Designing a minibinder against tRNA (cytidine(34)-2'-O)-methyltransferase

How can a small helical protein grip a surface built largely from loops, where nonpolar side chains, backbone groups and charges of both signs lie close together? Any polar group it covers gives up water and needs a new partner. This is the problem that a site on tRNA (cytidine(34)-2'-O)-methyltransferase poses for a 63-residue minibinder.

Target sequence: MLALYQPDIPQNCGTMLRLCACLGVEAAIIEPAGFPVSDRHFRRAGMDYLDQVALSRHVSFTAFRAWQIETGRRLVLLSTKASQPYTDFTFRPDDILLMGRESAGVPEAVHASADARVVIPLRPPMRSLNVAVAAAMVLGEALRQVGALAKVMDAPRASL

Starting binder: QTPFEFFEEILRSEEFPPLLSEQDREDLRYILEYYKKYADDEEDREYIFELFMDLIKAILRRV

Computed backbone of the complex, before any changes:
């Protein structure tokens, strides 16, 4: 699952949802977002793939965290403050990858509440990637590790 | 009464303060600031109002 913490840039949110649709990954939006996250708003942005993503909305991080604890899924935060490279982390099939806000990341309380924290190592003096690019890198590695990355020749759709 | 004045009145209400966590207060304030920023469109105002009310309902359902 890819979870978006209070997404504040519509284009990056749409890119991450398209990523989930293309890779067959569940998505979650943790409100309040920085823009209206309505079907109308996404359709005006030309997002005709929303029917292809299992998208859930959570009214707050508190509601999301309660749901996440109840499911027993591990919460893995991508953070520039983390020390463990994501390539060294062992992902599980039911992990939830948490992406912070483009402009502000996540609050300290959210950062502390994650079950694990990973970083994308960047060449100095670089400090950050676009959030959708970062999500693609980490999600791609996680899916590769668990054997869930789609193969062009073997795996059309689950609903053949 | 504007939706903004309604939100501020709810935030000041003595009925809600004992139930609100620090994170809930931050989320409600963020929605209020968000409303000020994106209040140009009636459908967007309605979405944000419903989001605020849904958060309040979720808080009240919490034991």

Every structure and every effect on binding here is computed by a model, and none is measured. Each design is made from, and compared with, the parent sequence, meaning the best binder so far. Residues belong to the binder unless marked as the target's.

1. What happens with Asp44 to Gln and Leu55 to Phe, both in helix 3? Prediction: The pair is computed to be unfavorable. Neither the starting binder nor this design is placed reliably on the target, so contacts cannot explain the result.

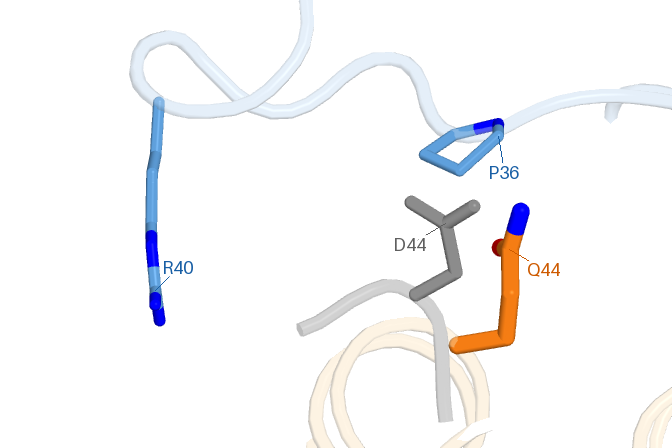
Asp44 to Gln near target Pro36 and Arg40, with the old side chain gray, the new one orange and target residues blue. Throughout, dashed lines are the polar contacts of just the one model drawn; the text counts only contacts that most of the models share.

2. How do Tyr30 to His and Tyr38 to Asp fare in helix 2? Prediction: They are predicted to impair binding. Two large aromatic side chains become smaller and more polar, but the binding geometry remains too uncertain to interpret.

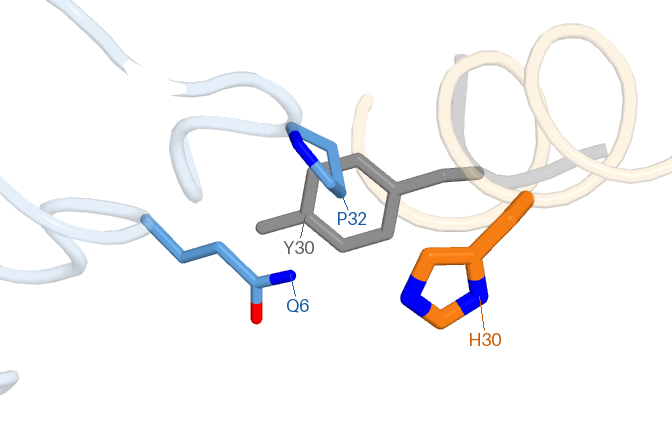
Tyr30 to His beside target Gln6 and Pro32, with the old binder overlaid on the new pose.

3. What follows from Tyr30 to Lys with Tyr47 to Ala, the latter in helix 3? Prediction: Computed binding is about unchanged, and the parent sequence stays. With no dependable placement before or after, this says little about either tyrosine.

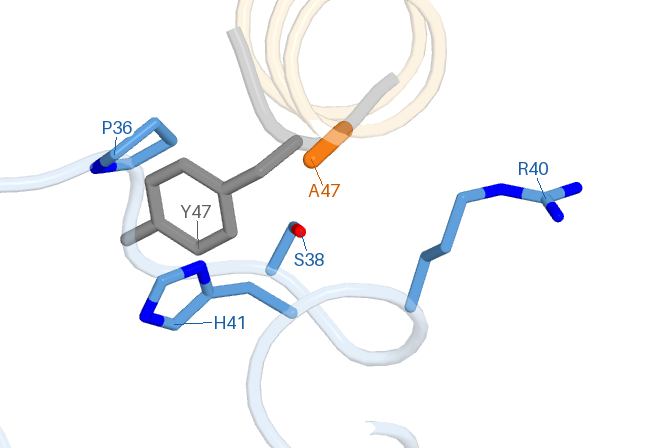
Tyr47 to Ala near target Pro36, Ser38, Arg40 and His41, with the old binder overlaid on the new pose.

4. What about Tyr47 to Gly and Leu55 to Lys? Prediction: This design is computed to be unfavorable. Glycine generally destabilizes helices, which may contribute, although there is no trustworthy interface to inspect.

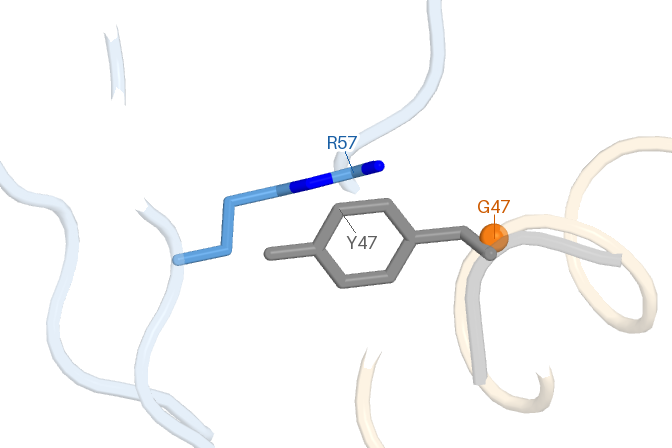
Tyr47 to Gly near target Arg57, with the old binder overlaid on the new pose.

5. How does helix 3 respond to Leu55 to Val and Arg62 to Pro? Prediction: Impaired binding is predicted. Both new residues suit helices less well, a possible cause, but the binder's position is again unresolved.

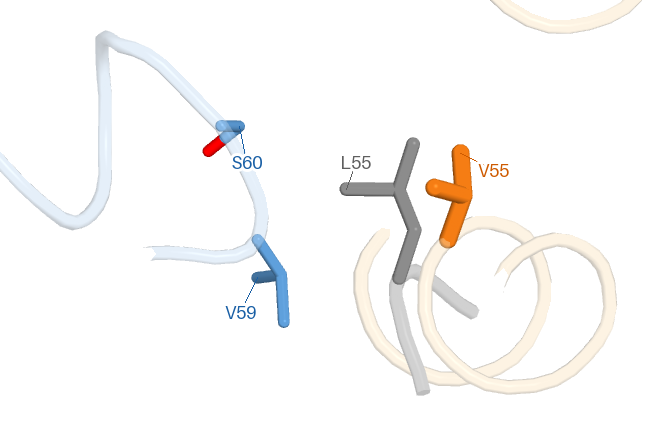
Leu55 to Val beside target Val59 and Ser60.

6. What comes of Ile48 to Phe in helix 3 and Val63 to Asn at the chain's end? Prediction: Together they are predicted to improve binding greatly, and this design becomes the parent sequence. The binder now has a well-defined placement, with Phe48 against target Phe35 and Pro36, while Asn63 makes no lasting contact. Aromatic rings pack well against proline and each other, so Phe48 is the likelier contributor, though neither substitution is tested alone.

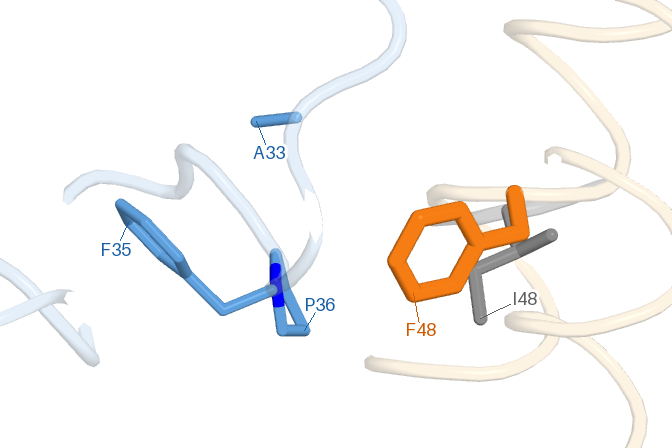
Ile48 to Phe beside target Ala33, Phe35 and Pro36.

7. What do Tyr30 to Lys and Tyr47 to Ala do in this parent sequence? Prediction: The pair is now computed to be strongly unfavorable, and the defined placement disappears. In the parent sequence, Tyr47 rests on target Pro36 and Val37 and hydrogen bonds to target Glu31 and the target Val37 backbone. Tyr30 only grazes target Gln6, Pro32 and Arg101, so losing Tyr47 probably matters more. The same pair was neutral in design 3, presumably because there was no settled interface to lose.

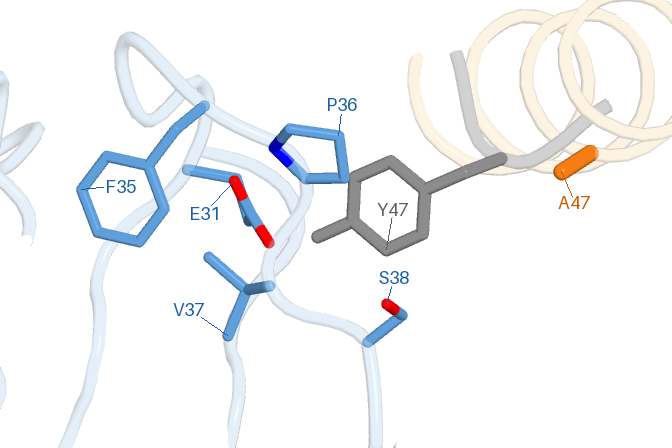
Tyr47 to Ala, overlaid on the earlier pose, with target Glu31, Phe35, Pro36, Val37 and Ser38.

8. What is the effect of Tyr47 to Lys and Asp54 to Glu in helix 3? Prediction: They are predicted to impair binding severely, leaving no reliable placement. Asp54 had only brushed target Val59. The likelier cost is at position 47, where a flexible, charged lysine cannot reproduce a flat ring tipped with a hydroxyl.

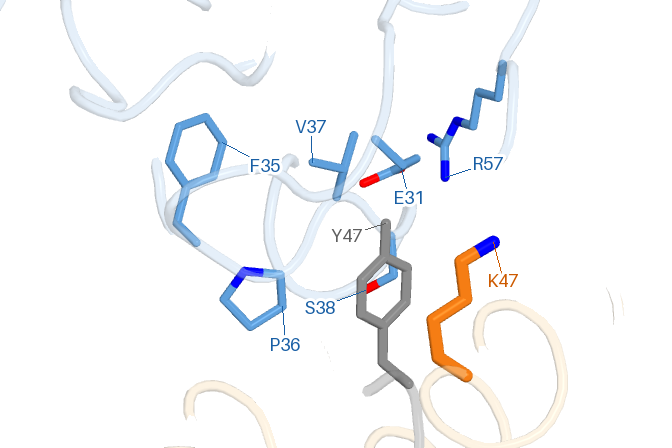
Tyr47 to Lys among target Glu31, Phe35, Pro36, Val37, Ser38 and Arg57.

9. How do Asp27 to Glu in helix 2 and Glu43 to Arg in helix 3 fare? Prediction: The computed effect is strongly unfavorable. Glu27 keeps the aspartate's hydrogen bond to target Gln6 and its packing against target Pro32. Position 43, however, trades a salt bridge with target Arg40 for two positive charges side by side, making repulsion the probable cause.

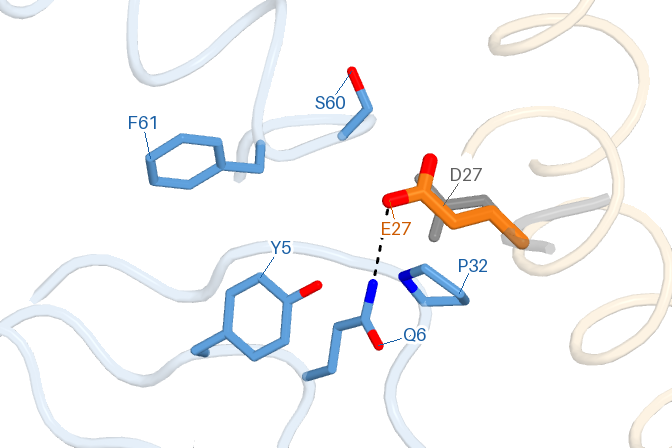
Asp27 to Glu with target Tyr5, Gln6, Pro32, Ser60 and Phe61.

10. What results from Glu43 to Lys, Phe48 to Leu and Arg62 to Asn? Prediction: Binding is predicted to be greatly impaired, and the placement becomes uncertain. The design removes the acid paired with target Arg40, the ring against target Phe35 and Pro36, and the arginine lying on target Thr62. Their separate costs cannot be distinguished.

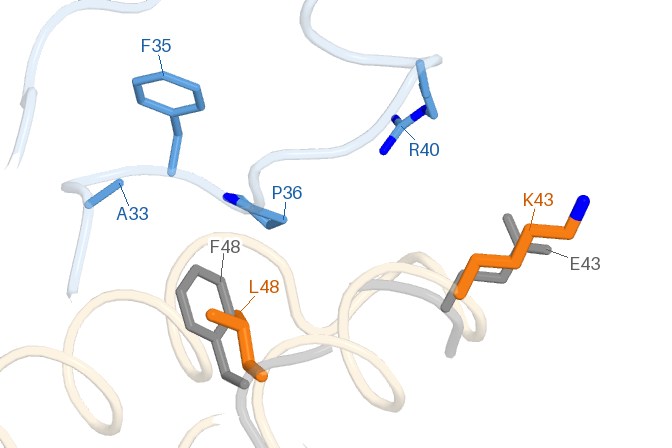
Phe48 to Leu and Glu43 to Lys with target Ala33, Phe35, Pro36 and Arg40.

11. What about Tyr30 to Phe together with Ala58 to Arg, a helix 3 position? Prediction: This combination is computed to be unfavorable. Phe30 stays as peripheral as the tyrosine. Whereas Ala58 skimmed target Val59, Arg58 packs against target Val59 and Ala63. Elsewhere, Tyr34 gains contact with target Pro32 and Arg62 leaves target Thr62. These mixed changes offer no clear explanation.

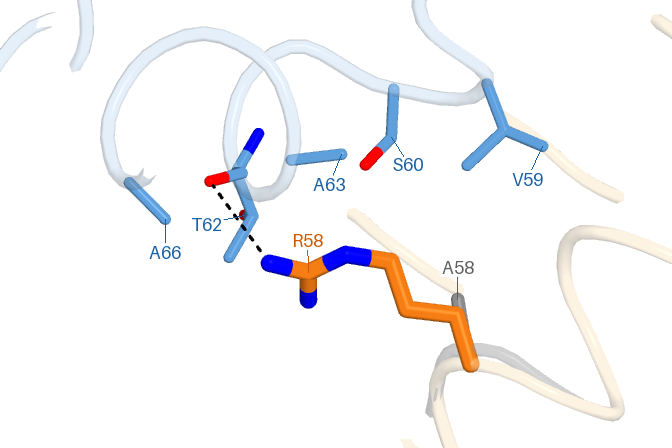
Ala58 to Arg with target Val59, Ser60, Thr62, Ala63 and Ala66.

12. What happens with Tyr34 to Ala in helix 2 and Leu55 to Phe in helix 3? Prediction: They are predicted to impair binding sharply. Tyr34 covered target Ala33 and Gly34, which alanine hardly reaches, although Tyr30 now settles against target Pro32, Ala33 and Gly34. Phe55 keeps leucine's contact with target Val59 and adds target Ser60. Lost packing at 34, excess bulk at 55, or both may be responsible.

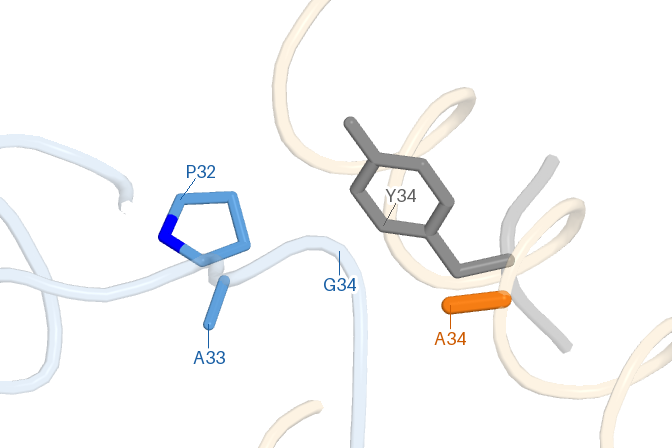
Tyr34 to Ala beside target Pro32, Ala33 and Gly34.

13. How do Tyr38 to Phe and Leu55 to His compare with the parent sequence? Prediction: They are computed to be unfavorable. Position 38 still lies against target Phe35 and Pro36, while His55 touches target Ser60 as well as target Val59. A polar ring may suit that valine less well than leucine does, but the contacts leave the cause open.

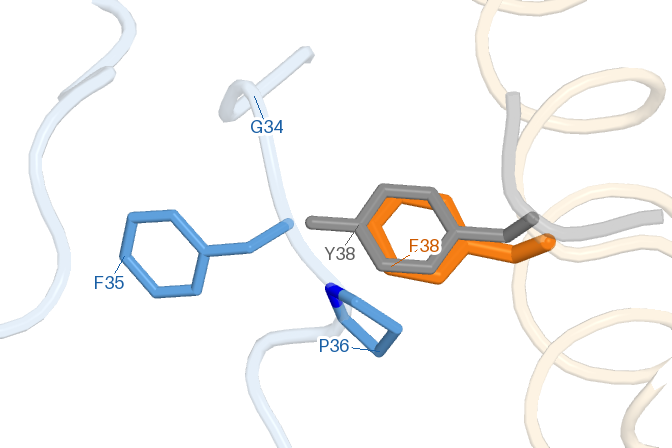
Tyr38 to Phe beside target Gly34, Phe35 and Pro36.

14. What follows from Tyr30 to Lys and Tyr34 to Gln? Prediction: The pair is predicted to improve binding and is carried forward. Unlike the loosely touching tyrosine, Lys30 forms a salt bridge with target Asp8, hydrogen bonds to the backbone of target Gln6 and Pro32, and lies along target Pro32 and Ala33. Gln34 keeps contact with target Gly34 but gives up target Ala33. Lysine's amine plausibly suits this cluster of oxygen atoms, though Gln34 may also contribute. The result strengthens the suspicion that design 7 suffered mainly from losing Tyr47.

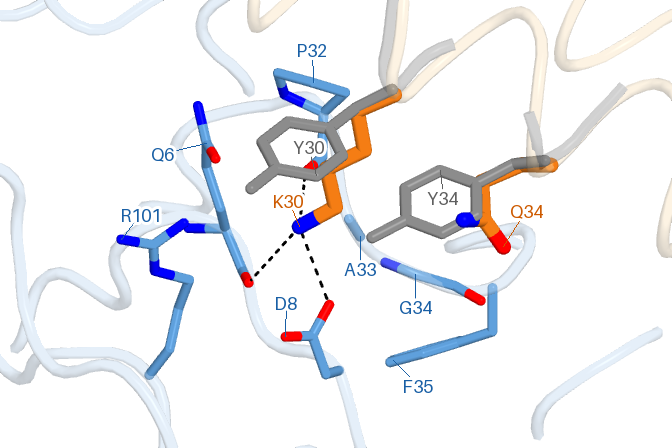
Tyr30 to Lys and Tyr34 to Gln with target Gln6, Asp8, Pro32, Ala33, Gly34, Phe35 and Arg101.

15. What do Phe7 to Met in helix 1, Leu20 to Ala in a loop and Glu26 to Lys in helix 2 do? Prediction: The set is computed to be favorable, and all three join the parent sequence. None of these positions touches the target steadily, before or after. Hydrogen bonds from Gln23 to target Tyr5 and from Lys30 to the target Gln6 backbone are even lost, so the contacts do not explain the gain.

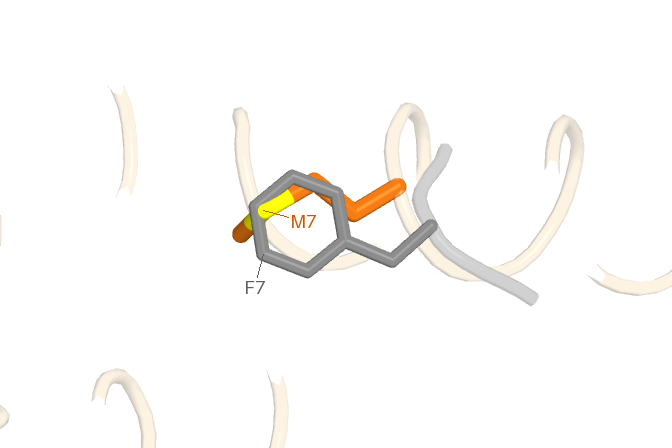
Phe7 to Met, with no target residue close enough to draw.

16. What is the effect of Gln1 to Met and Ser13 to Asn in loops, plus Asp24 to Glu in helix 2? Prediction: The design is computed to be roughly neutral and is not kept. The loop positions stay free of steady target contact, and the longer Glu24 gains only a glancing touch on target Thr62.

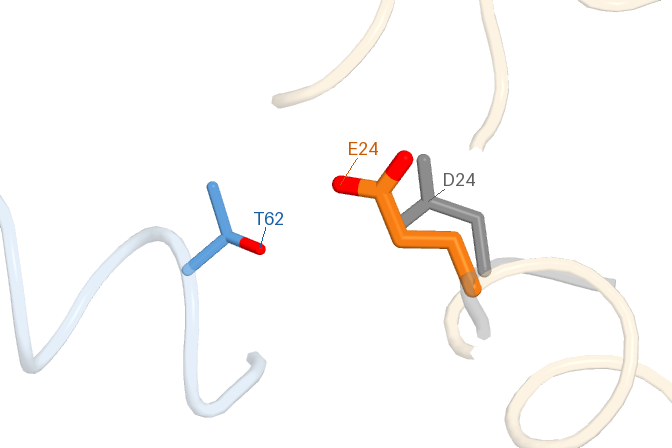
Asp24 to Glu near target Thr62.

17. How does Tyr38 to Phe fare with Tyr47 to Ala? Prediction: A large impairment of binding is predicted, with no dependable placement. Phe38 preserved the packing against target Phe35 and Pro36 in design 13, so suspicion falls on removing the ring and hydrogen bonds of Tyr47.

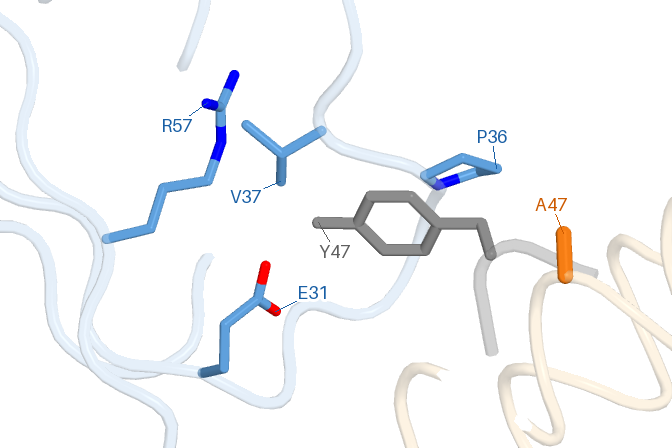
Tyr47 to Ala, overlaid on the earlier pose, with target Glu31, Pro36, Val37 and Arg57.

18. What if Tyr38 to Phe and Tyr47 to Ala come with Asp44 to Met? Prediction: This design is computed to be unfavorable. Ala47 has no stable contact, and Phe38 keeps only target Pro36. Met44 retains packing against target Pro36 and adds target His41, but forfeits the salt bridges to target Arg40 and Arg44. Asp41 also loses its bridge to target Arg40. Still, the setback is smaller than in design 17, which differs only at 44, so methionine softens it in this background, perhaps through nonpolar packing.

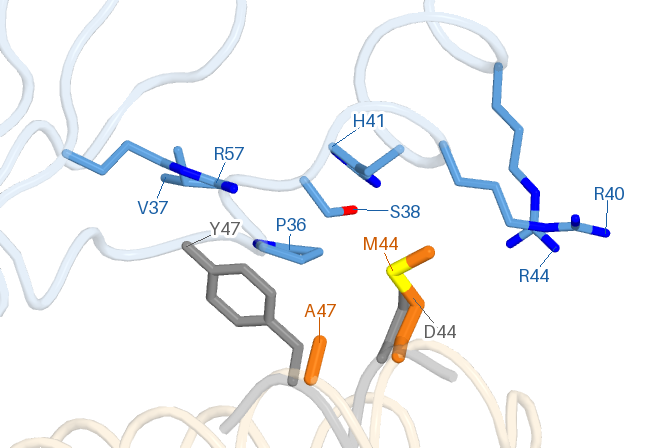
Asp44 to Met and Tyr47 to Ala with target Pro36, Val37, Ser38, Arg40, His41, Arg44 and Arg57.

19. What comes of Asp27 to Ala and Leu55 to Phe? Prediction: They are predicted to impair binding greatly. Ala27 still meets target Pro32 but loses the hydrogen bond to target Gln6, while Phe55 extends from target Val59 to target Ser60. Gln23 gains packing against target Pro107, and hydrogen bonds form from Lys30 to the target Gln6 backbone and from Arg62 to target Thr62. These apparently cannot offset the missing aspartate, the larger side chain at 55, or both.

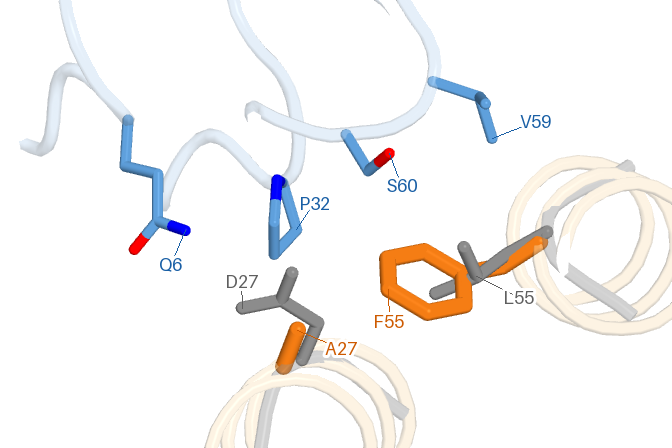
Asp27 to Ala and Leu55 to Phe with target Gln6, Pro32, Val59 and Ser60.

The best overall is design 15, which has a confidently modelled interface and is predicted to bind far better than the start. It carries Phe7 to Met, Leu20 to Ala, Glu26 to Lys, Tyr30 to Lys, Tyr34 to Gln, Ile48 to Phe and Val63 to Asn.

Final binder: QTPFEFMEEILRSEEFPPLASEQDRKDLRKILEQYKKYADDEEDREYFFELFMDLIKAILRRN

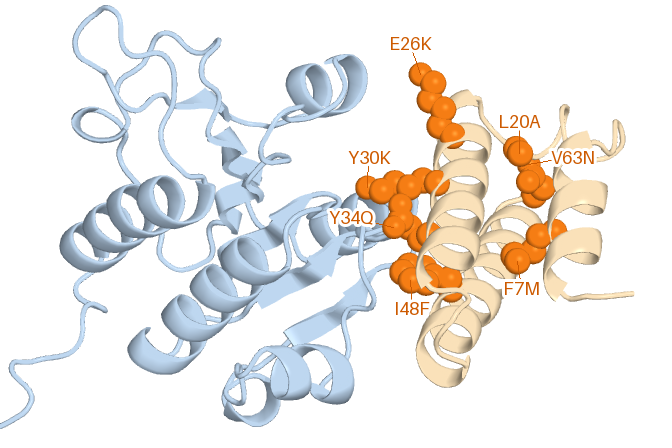
The final complex, with the target pale blue, the binder pale orange and side chains that differ from the start as orange spheres.

For this target, the predictions favor an aromatic center on helices 2 and 3. Tyr38 and Phe48 cover target Phe35 and Pro36, while Tyr47 combines ring packing with hydrogen bonds to target Glu31 and the target Val37 backbone. Aliphatic Ile31, Leu51 and Leu55 extend the contact across target Pro32 and Val59, with Gln34 on target Gly34 and Arg62 on target Thr62.

Around that center, they favor matched polar groups: Asp27 for target Gln6, Lys30 for target Asp8 and the target Pro32 backbone, and acids at 41, 43 and 44 facing the patch formed by target Arg40 and Arg44. They argue against removing Tyr47, placing a positive charge at 43, trimming 27 or 34 to alanine, and replacing Leu55, even when the replacement touches more of the target. Because the substitutions come in groups, each of these preferences remains an inference.